# Tuning a nanobody against a PqqD family protein

The target was a PqqD family protein from Microbacteriaceae, possibly a single domain of a longer chain. Its site consisted of strands and their adjoining loops, and the binder was a 117-residue nanobody (VHH).

Target sequence: MTAEVLPVHHGEPAVPVRRAAALAIVDSDDRLVVLRLDDERCEPHVLRGTAIALWREIDGERSADAIIEALVERFDADFGTVRRDVLACLDTMRRTGLIEREQFGSP

Starting nanobody: QVQLQESGGGLVQAGGSLRLSCKASGIIIDEYIMTWYRQAPGKERELVALILPDGTTKTVDSVKGRFTISRDNVQNTVYLEMNNLKPEDTAVYYCNALDIFTLEDYWGQGTQVTVSS

Backbone model:
Amino acid sequence: MTAEVLPVHHGEPAVPVRRAAALAIVDSDDRLVVLRLDDERCEPHVLRGTAIALWREIDGERSADAIIEALVERFDADFGTVRRDVLACLDTMRRTGLIEREQFGSP
Amino acid sequence: QVQLQESGGGLVQAGGSLRLSCKASGIIIDEYIMTWYRQAPGKERELVALILPDGTTKTVDSVKGRFTISRDNVQNTVYLEMNNLKPEDTAVYYCNALDIFTLEDYWGQGTQVTVSS
């Protein structure tokens, strides 16, 4: 019997997921190449596979939960798997500055 | 071999205009992310404007409305049209080409822009 831990809003945002404001993006069949215009190193970031599908759902209006539901419905996929993968991918995007960080206070 | 040659820099009075050119050889510029950077004395190099393979352009807020990036694919040349120049725009301007597949980039040697007050 696996241990069960009930989530209680830990790190799960009710706020919309938003792309960073100053990006340049090259969209190709197998990748997105993303440049942050405010990065003094201007190093490219590459999104592939399911990260591209997630990226295209980020509209600045929907929460992570709403995006997960949309992806589950559109791809007829397992909710638990999609949720885990989306949340991990969003975390990576936040750490690399491709989406806005979660805010728990004033800007 | 890839070469980027900037030209069109010089001394200009505040409020004036210049057009920079970046002539490329060894690449086809509409397959690259073409970017203008600048570096003022004692400051870090900063991005000014870029043009993507599909022709989309982006400009940083500090020069938005004053600078326009463009390209001529026949001449294999990228331009930076600079209007309403300010002393703060004084810098060496560099052209950069980024290969979106290998992620290698190439740099020109730069052209000096000096804006007197």
């Amino acid at each position: 019997m696996t241990a069960e831990v009930l989530p209680v809003h830990h790190g799960e945002p009710a706020v919309p997921v938003r792309r960073a404001a100053a990006l340049a993006i090259v969209d190709s069949d197998d990748r997105l190449v993303v440049l942050r215009l405010d990065d003094e190193r201007c190093e490219p970031h590459v999104l592939r596979g399911t990260a591209i599908a997630l990226w295209r759902e980020i509209d600045g209006e929907r929460s992570a939960d709403a995006i997960i539901e949309a992806l589950v419905e559109r791809f007829d996929a397992d909710f638990g798997t999609v949720r885990r993968d989306v949340l991990a991918c969003l975390d990576t995007m936040r750490r690399t500055g491709l989406i806005e960080r979660e805010q728990f206070g004033s800007p | 071999q890839v070469q980027l040659q900037e030209s069109g820099g010089g001394l200009v009075q505040a409020g004036g205009s210049l057009r920079l050119s970046c002539k490329a050889s060894g690449i086809i510029i509409d397959e690259y992310i073409m970017t203008w950077y600048r570096q003022a004395p004692g400051k870090e190099r900063e991005l000014v404007a870029l043009i993507l393979p599909d022709g989309t352009t982006k400009t940083v807020d500090s020069v938005k409305g004053r600078f326009t990036i463009s390209r001529d694919n026949v001449q294999n040349t990228v331009y930076l049209e600079m209007n309403n120049l300010k002393p703060e725009d004084t810098a060496v301007y560099y052209c950069n080409a980024l290969d979106i597949f290998t992620l290698e980039d190439y740099w020109g040697q730069g052209t000096q822009v000096t804006v007197s007050s």

Numbering runs sequentially along each chain, without an antibody scheme. The target's strands presented A24, V26, V33, L35 and V46 alongside the more polar S28 and R31, while its loops contributed D29, L37, E40, R41, C42 and P44. Nothing here was measured: every structure and effect is a prediction.

## Trial 1: P53I

P53I was strongly disfavored by the calculation. This CDR2 proline had only grazed the target's V26, yet the variant could not be placed reliably. So light a contact hardly explains the result; proline's rigidity may have helped shape the loop.

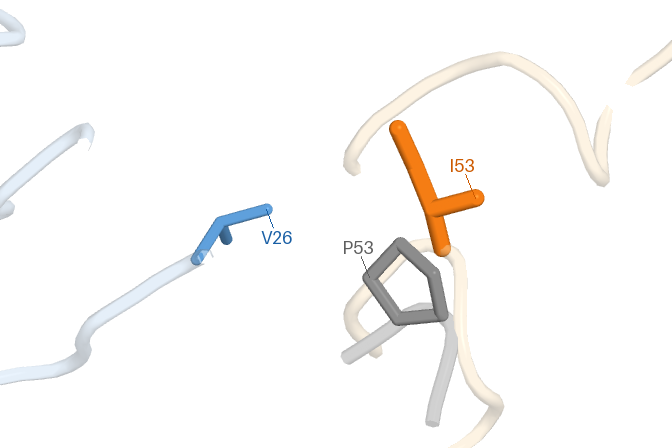
P53I near the target's V26, with the old side chain in gray, the new one in orange and target residues in blue. The close-ups each come from a single predicted structure, whose polar contacts are dashed; some don't hold up in repeat predictions, and the text doesn't count them.

## Trial 2: I29V

I29V was predicted to be harmless, but brought no gain and was not kept. Neither side chain at this CDR1 position made lasting contact with the target.

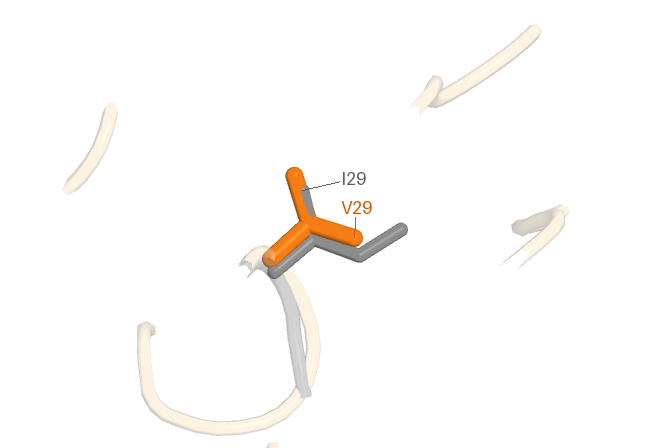
I29V, with no target residue close enough to draw.

## Trial 3: L52M

L52M was expected to reduce affinity. The CDR2 leucine had rested against the target's V26, whereas methionine left the binding mode uncertain. Both are hydrophobic, so the longer, more flexible chain was probably a poorer fit.

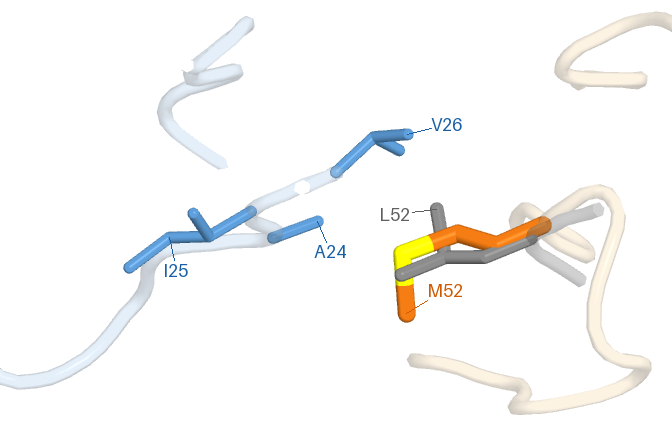
L52M beside the target's A24, I25 and V26.

## Trial 4: L50F

The calculation heavily disfavored L50F. In CDR2, L50 had nestled against the target's A24 and L37, and phenylalanine gave no dependable complex. A rigid ring may have been too bulky there.

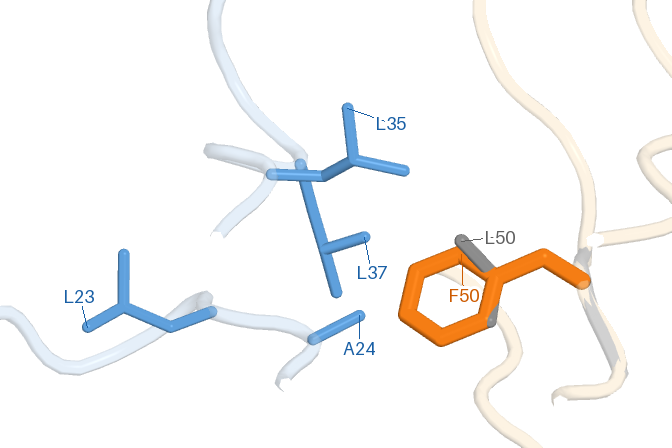
L50F overlaid on the earlier pose, near the target's L23, A24, L35 and L37.

## Trial 5: I33G + K58G + L98S + L103I

I33G + K58G + L98S + L103I was predicted to be very harmful. The original side chains had together covered the target's V26, L35, L37, P44 and V46, and no convincing arrangement remained. Stripping so much nonpolar surface was a plausible cause, though no single mutation could be blamed.

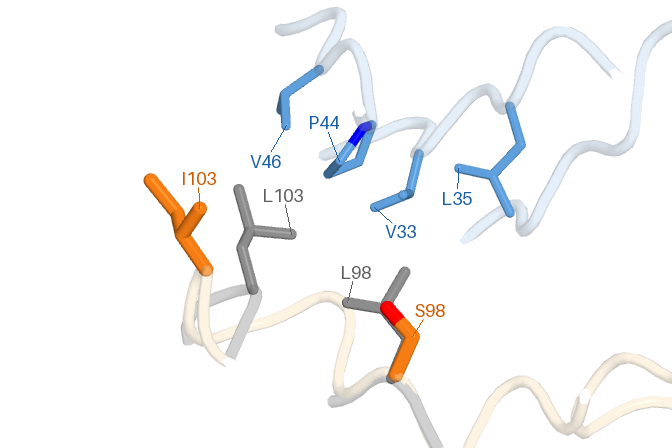
L103I and L98S overlaid on the earlier pose, with the target's V33, L35, P44 and V46.

## Trial 6: L52D

L52D was expected to reduce affinity sharply. Leucine's contact with the target's V26 gave way to an unresolved binding mode. Burying a carboxylate against valine would cost hydration without supplying a polar partner.

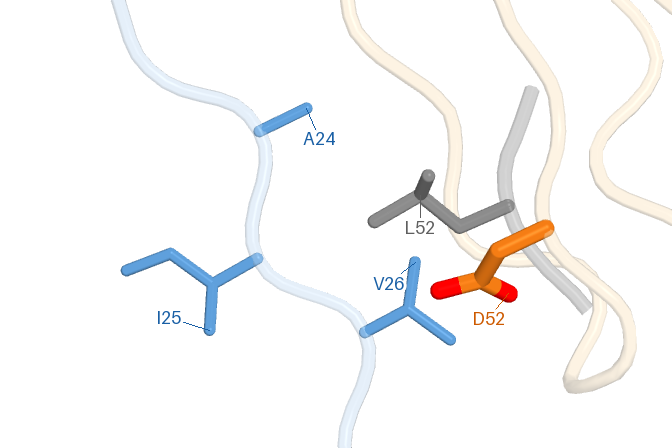
L52D next to the target's A24, I25 and V26.

## Trial 7: I33V

I33V was favored by the calculation and became the best design so far. In CDR1, isoleucine had touched the target's V26 and L35; valine kept only L35. The binder's framework L47 also picked up the target's C42, while its L98 lost L35. One methyl group fewer may have let the surfaces settle together more comfortably.

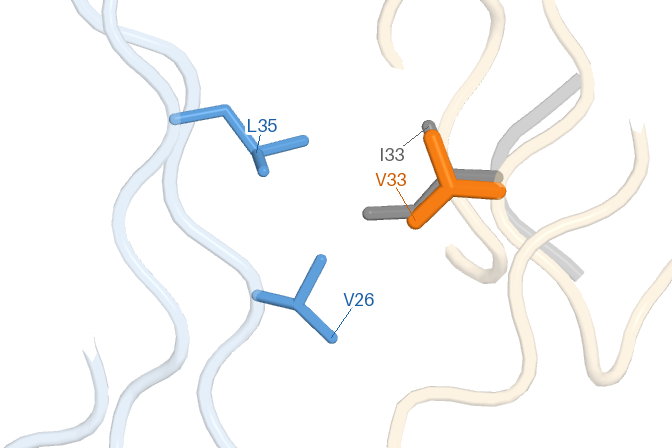
I33V with the target's V26 and L35.

## Trial 8: L50S + L52W + F101E + L103Y

L50S + L52W + F101E + L103Y was strongly disfavored by the calculation. The three leucines had covered the target's A24, V26, L37, P44 and V46, and F101 had hydrogen-bonded to its R31 through the backbone. The variant had no trustworthy placement. Lost packing, added bulk and a new charge could each have contributed.

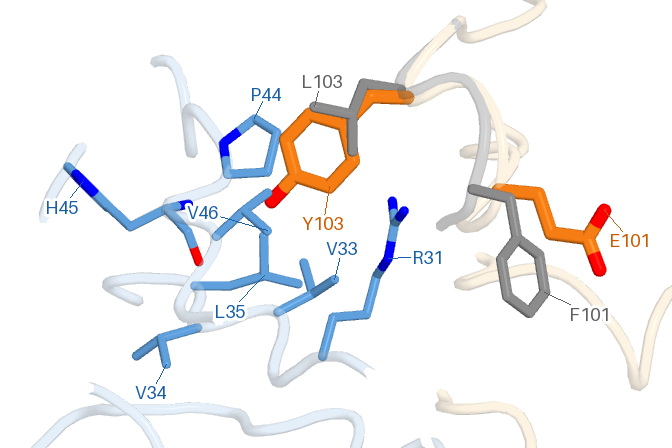
L103Y and F101E overlaid on the earlier pose, near target residues including R31, V33, P44 and V46.

## Trial 9: L52G

L52G was predicted to be severely harmful. Leucine now lay against the target's A24 as well as V26, and with glycine the docking became unreliable. Removing the side chain probably left a gap and loosened CDR2.

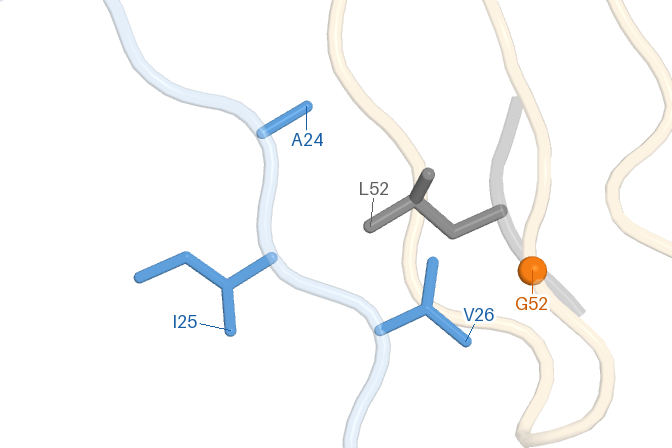
L52G opposite the target's A24, I25 and V26.

## Trial 10: Y32N + F101R + L103I + D105R

Y32N + F101R + L103I + D105R was expected to enhance affinity, and all four mutations were carried forward. In CDR3, R105 hydrogen-bonded to the backbone of the target's C42, where aspartate had made no stable contact. R101 retained the backbone hydrogen bond to the target's R31, and I103 still sat on its P44 and V46. Position 32 remained off the interface.

In the framework, Y37 gained a hydrogen bond to the target's R41 backbone, and E46 came against the target's E40 despite their like charges. Arginine's long reach and hydrogen-bond donors plausibly suited the target's loop, but the credit belonged to the set.

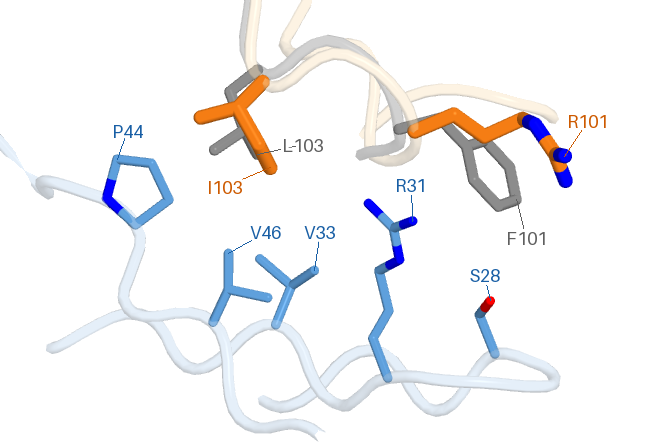
L103I and F101R with the target's S28, R31, V33, P44 and V46.

## Trial 11: L52T

L52T was predicted to be helpful and joined the best design so far. Threonine gave up leucine's contact with the target's A24 but kept V26, and the binder's I100 gained a contact with the target's S28. Given the results for methionine, aspartate and glycine, the position seemed to suit a compact, uncharged side chain that could still reach V26.

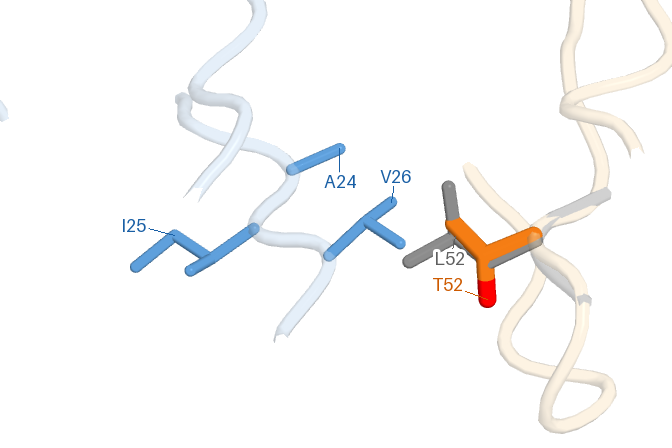
L52T alongside the target's A24, I25 and V26.

## Trial 12: I100M

The calculation strongly disfavored I100M. The CDR3 isoleucine had rested on the target's V26 and S28, whereas methionine stretched across A24, V26, V33, V34 and L35. The binder shifted, and its Y37 stopped packing against the target's R41 and C42. The wider reach apparently came at the expense of the framework's fit.

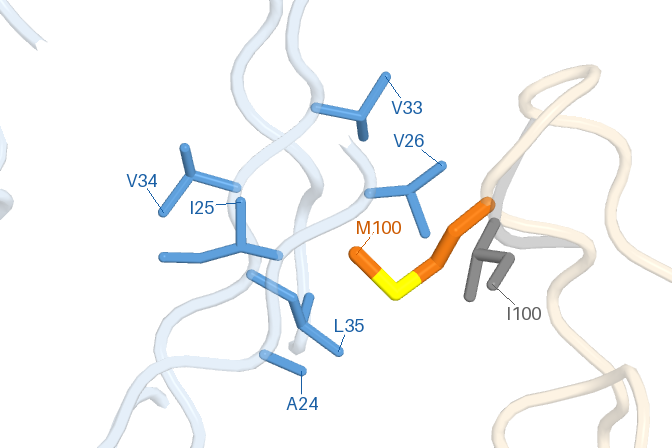
I100M with the old binder overlaid on the new pose, near target residues including A24, V26, V33 and L35.

## Trial 13: I29V + T52V + K58R + I103L

I29V + T52V + K58R + I103L was predicted to be harmful. V29 stayed clear of the target, V52 kept the contact with its V26, and R58 held its L37 while adding a hydrogen bond to the L23 backbone. However, L103 met the target's V33 instead of P44 and V46, and the binder's Y37 and E46 lost their packing on the target's loop. These losses may have outweighed the new bond.

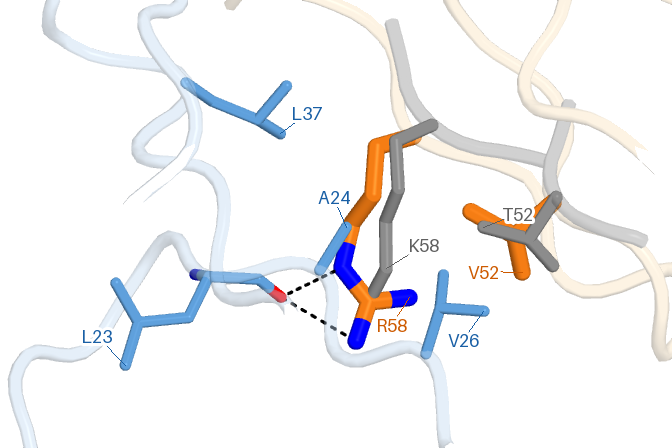
K58R and T52V near the target's L23, A24, V26 and L37.

## Trial 14: N32D

N32D was expected to reduce affinity. Neither residue consistently touched the target, yet the binder moved: its L50 and K58 reached the target's C42, while its Y37 let go of R41 and C42. Direct contacts did not explain why a charge in CDR1 had this effect.

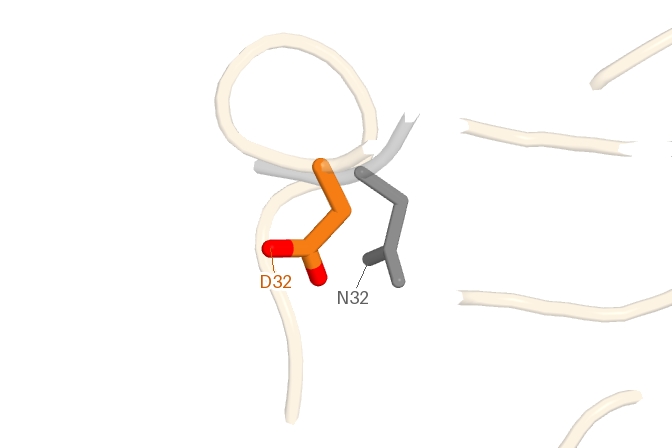
N32D, with no target residue near enough to show.

## Trial 15: L50A + P53H + L98Y + R105Q

L50A + P53H + L98Y + R105Q was predicted to be highly harmful. The replaced residues had packed against the target's A24, V26, L37 and P44 and hydrogen-bonded to its C42 backbone. No credible complex emerged, and the individual effects could not be separated.

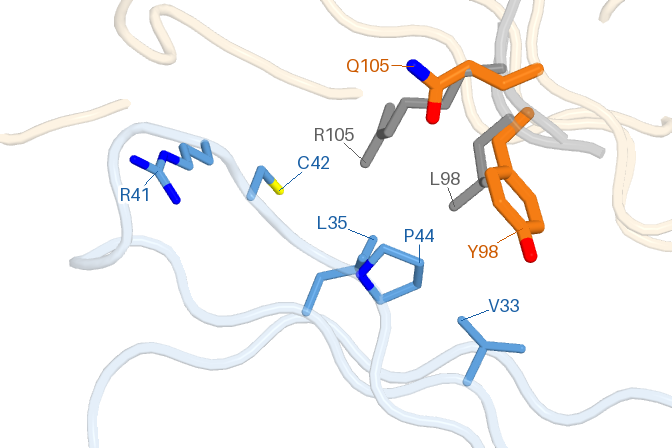
L98Y and R105Q overlaid on the earlier pose, with the target's V33, L35, R41, C42 and P44.

## Trial 16: L98Y

L98Y alone was expected to reduce affinity greatly. Tyrosine kept this CDR3 leucine's contact with the target's P44 and added its V33, but the binder slid. Its K58 found the backbone of the target's L37 and D39, while its Y37 lost R41 and C42. The larger ring probably pushed the framework out of position.

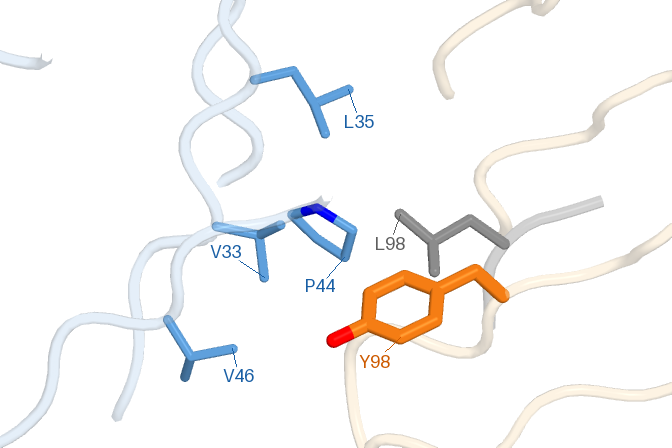
L98Y among the target's V33, L35, P44 and V46.

## Trial 17: L50F

L50F, now in the updated background, was again strongly disfavored by the calculation. Phenylalanine touched the target's A22 and L37 rather than A24 and L37, and the nanobody bound in a different orientation. This supported the idea that the original arrangement had no room for a ring.

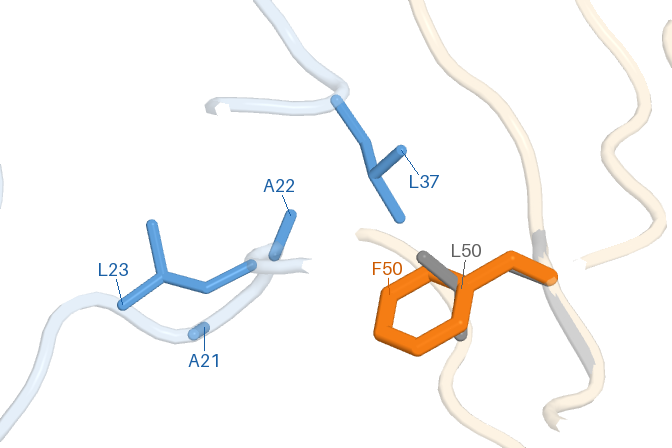
L50F with the old binder overlaid on the new pose, near the target's A21, A22, L23 and L37.

## Trial 18: I103L

I103L on its own was predicted to be harmful. Both isomers touched the target's P44 and V46, but with leucine the binder's Y37 lost R41 and C42, and its E44 approached the target's like-charged E40. Isoleucine's branching near the backbone may have positioned the binder better.

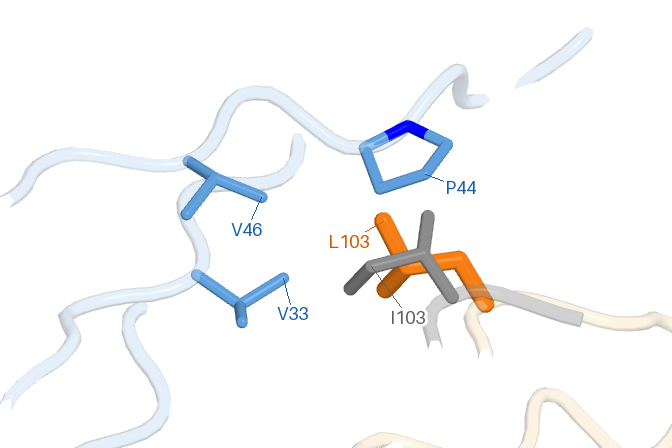
I103L beside the target's V33, P44 and V46.

## What the target wants

The best design overall came from trial 11 and carried Y32N + I33V + L52T + F101R + L103I + D105R. The calculation favored it far above the start and modelled its interface with confidence.

Final nanobody: QVQLQESGGGLVQAGGSLRLSCKASGIIIDENVMTWYRQAPGKERELVALITPDGTTKTVDSVKGRFTISRDNVQNTVYLEMNNLKPEDTAVYYCNALDIRTIERYWGQGTQVTVSS

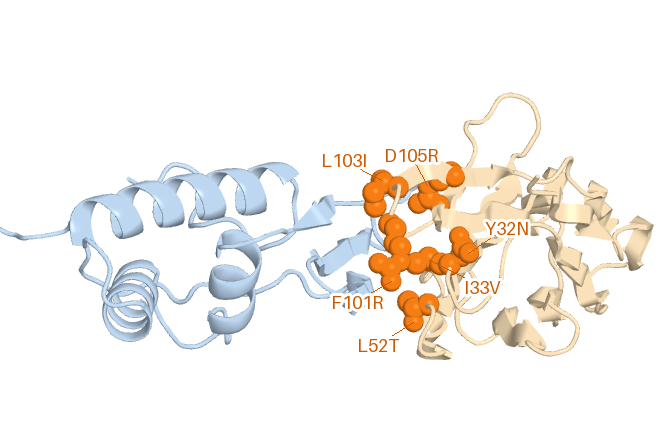
The final complex, with the target in pale blue, the binder in pale orange and side chains that differ from the start as orange spheres.

The predictions favored modestly sized, mostly aliphatic side chains over the target's hydrophobic surface. That meant the binder's V33 on L35, its L50 on A24 and L37, and its T52 and P53 on V26. In CDR3, it meant I100 on the target's V26 and S28, L98 on P44, and I103 on P44 and V46.

At the edges, the favored design used arginines, though neither was tested alone. R101 formed a salt bridge with the target's D29 in the final model and kept its backbone bond to R31, while R105 bonded to the C42 backbone. The framework also took part, with Y37 on the target's R41 and C42, and L47 on its L37, E40 and C42. Several disfavored variants lost Y37's packing even as they gained contacts elsewhere.

The predictions argued against aromatic rings at binder positions 50 and 98, methionine at 52 or 100, aspartate at 32 or 52, glycine at 52, isoleucine at 53 and leucine at 103. Throughout, they favored a fit that preserved the whole interface over extra reach at any one position.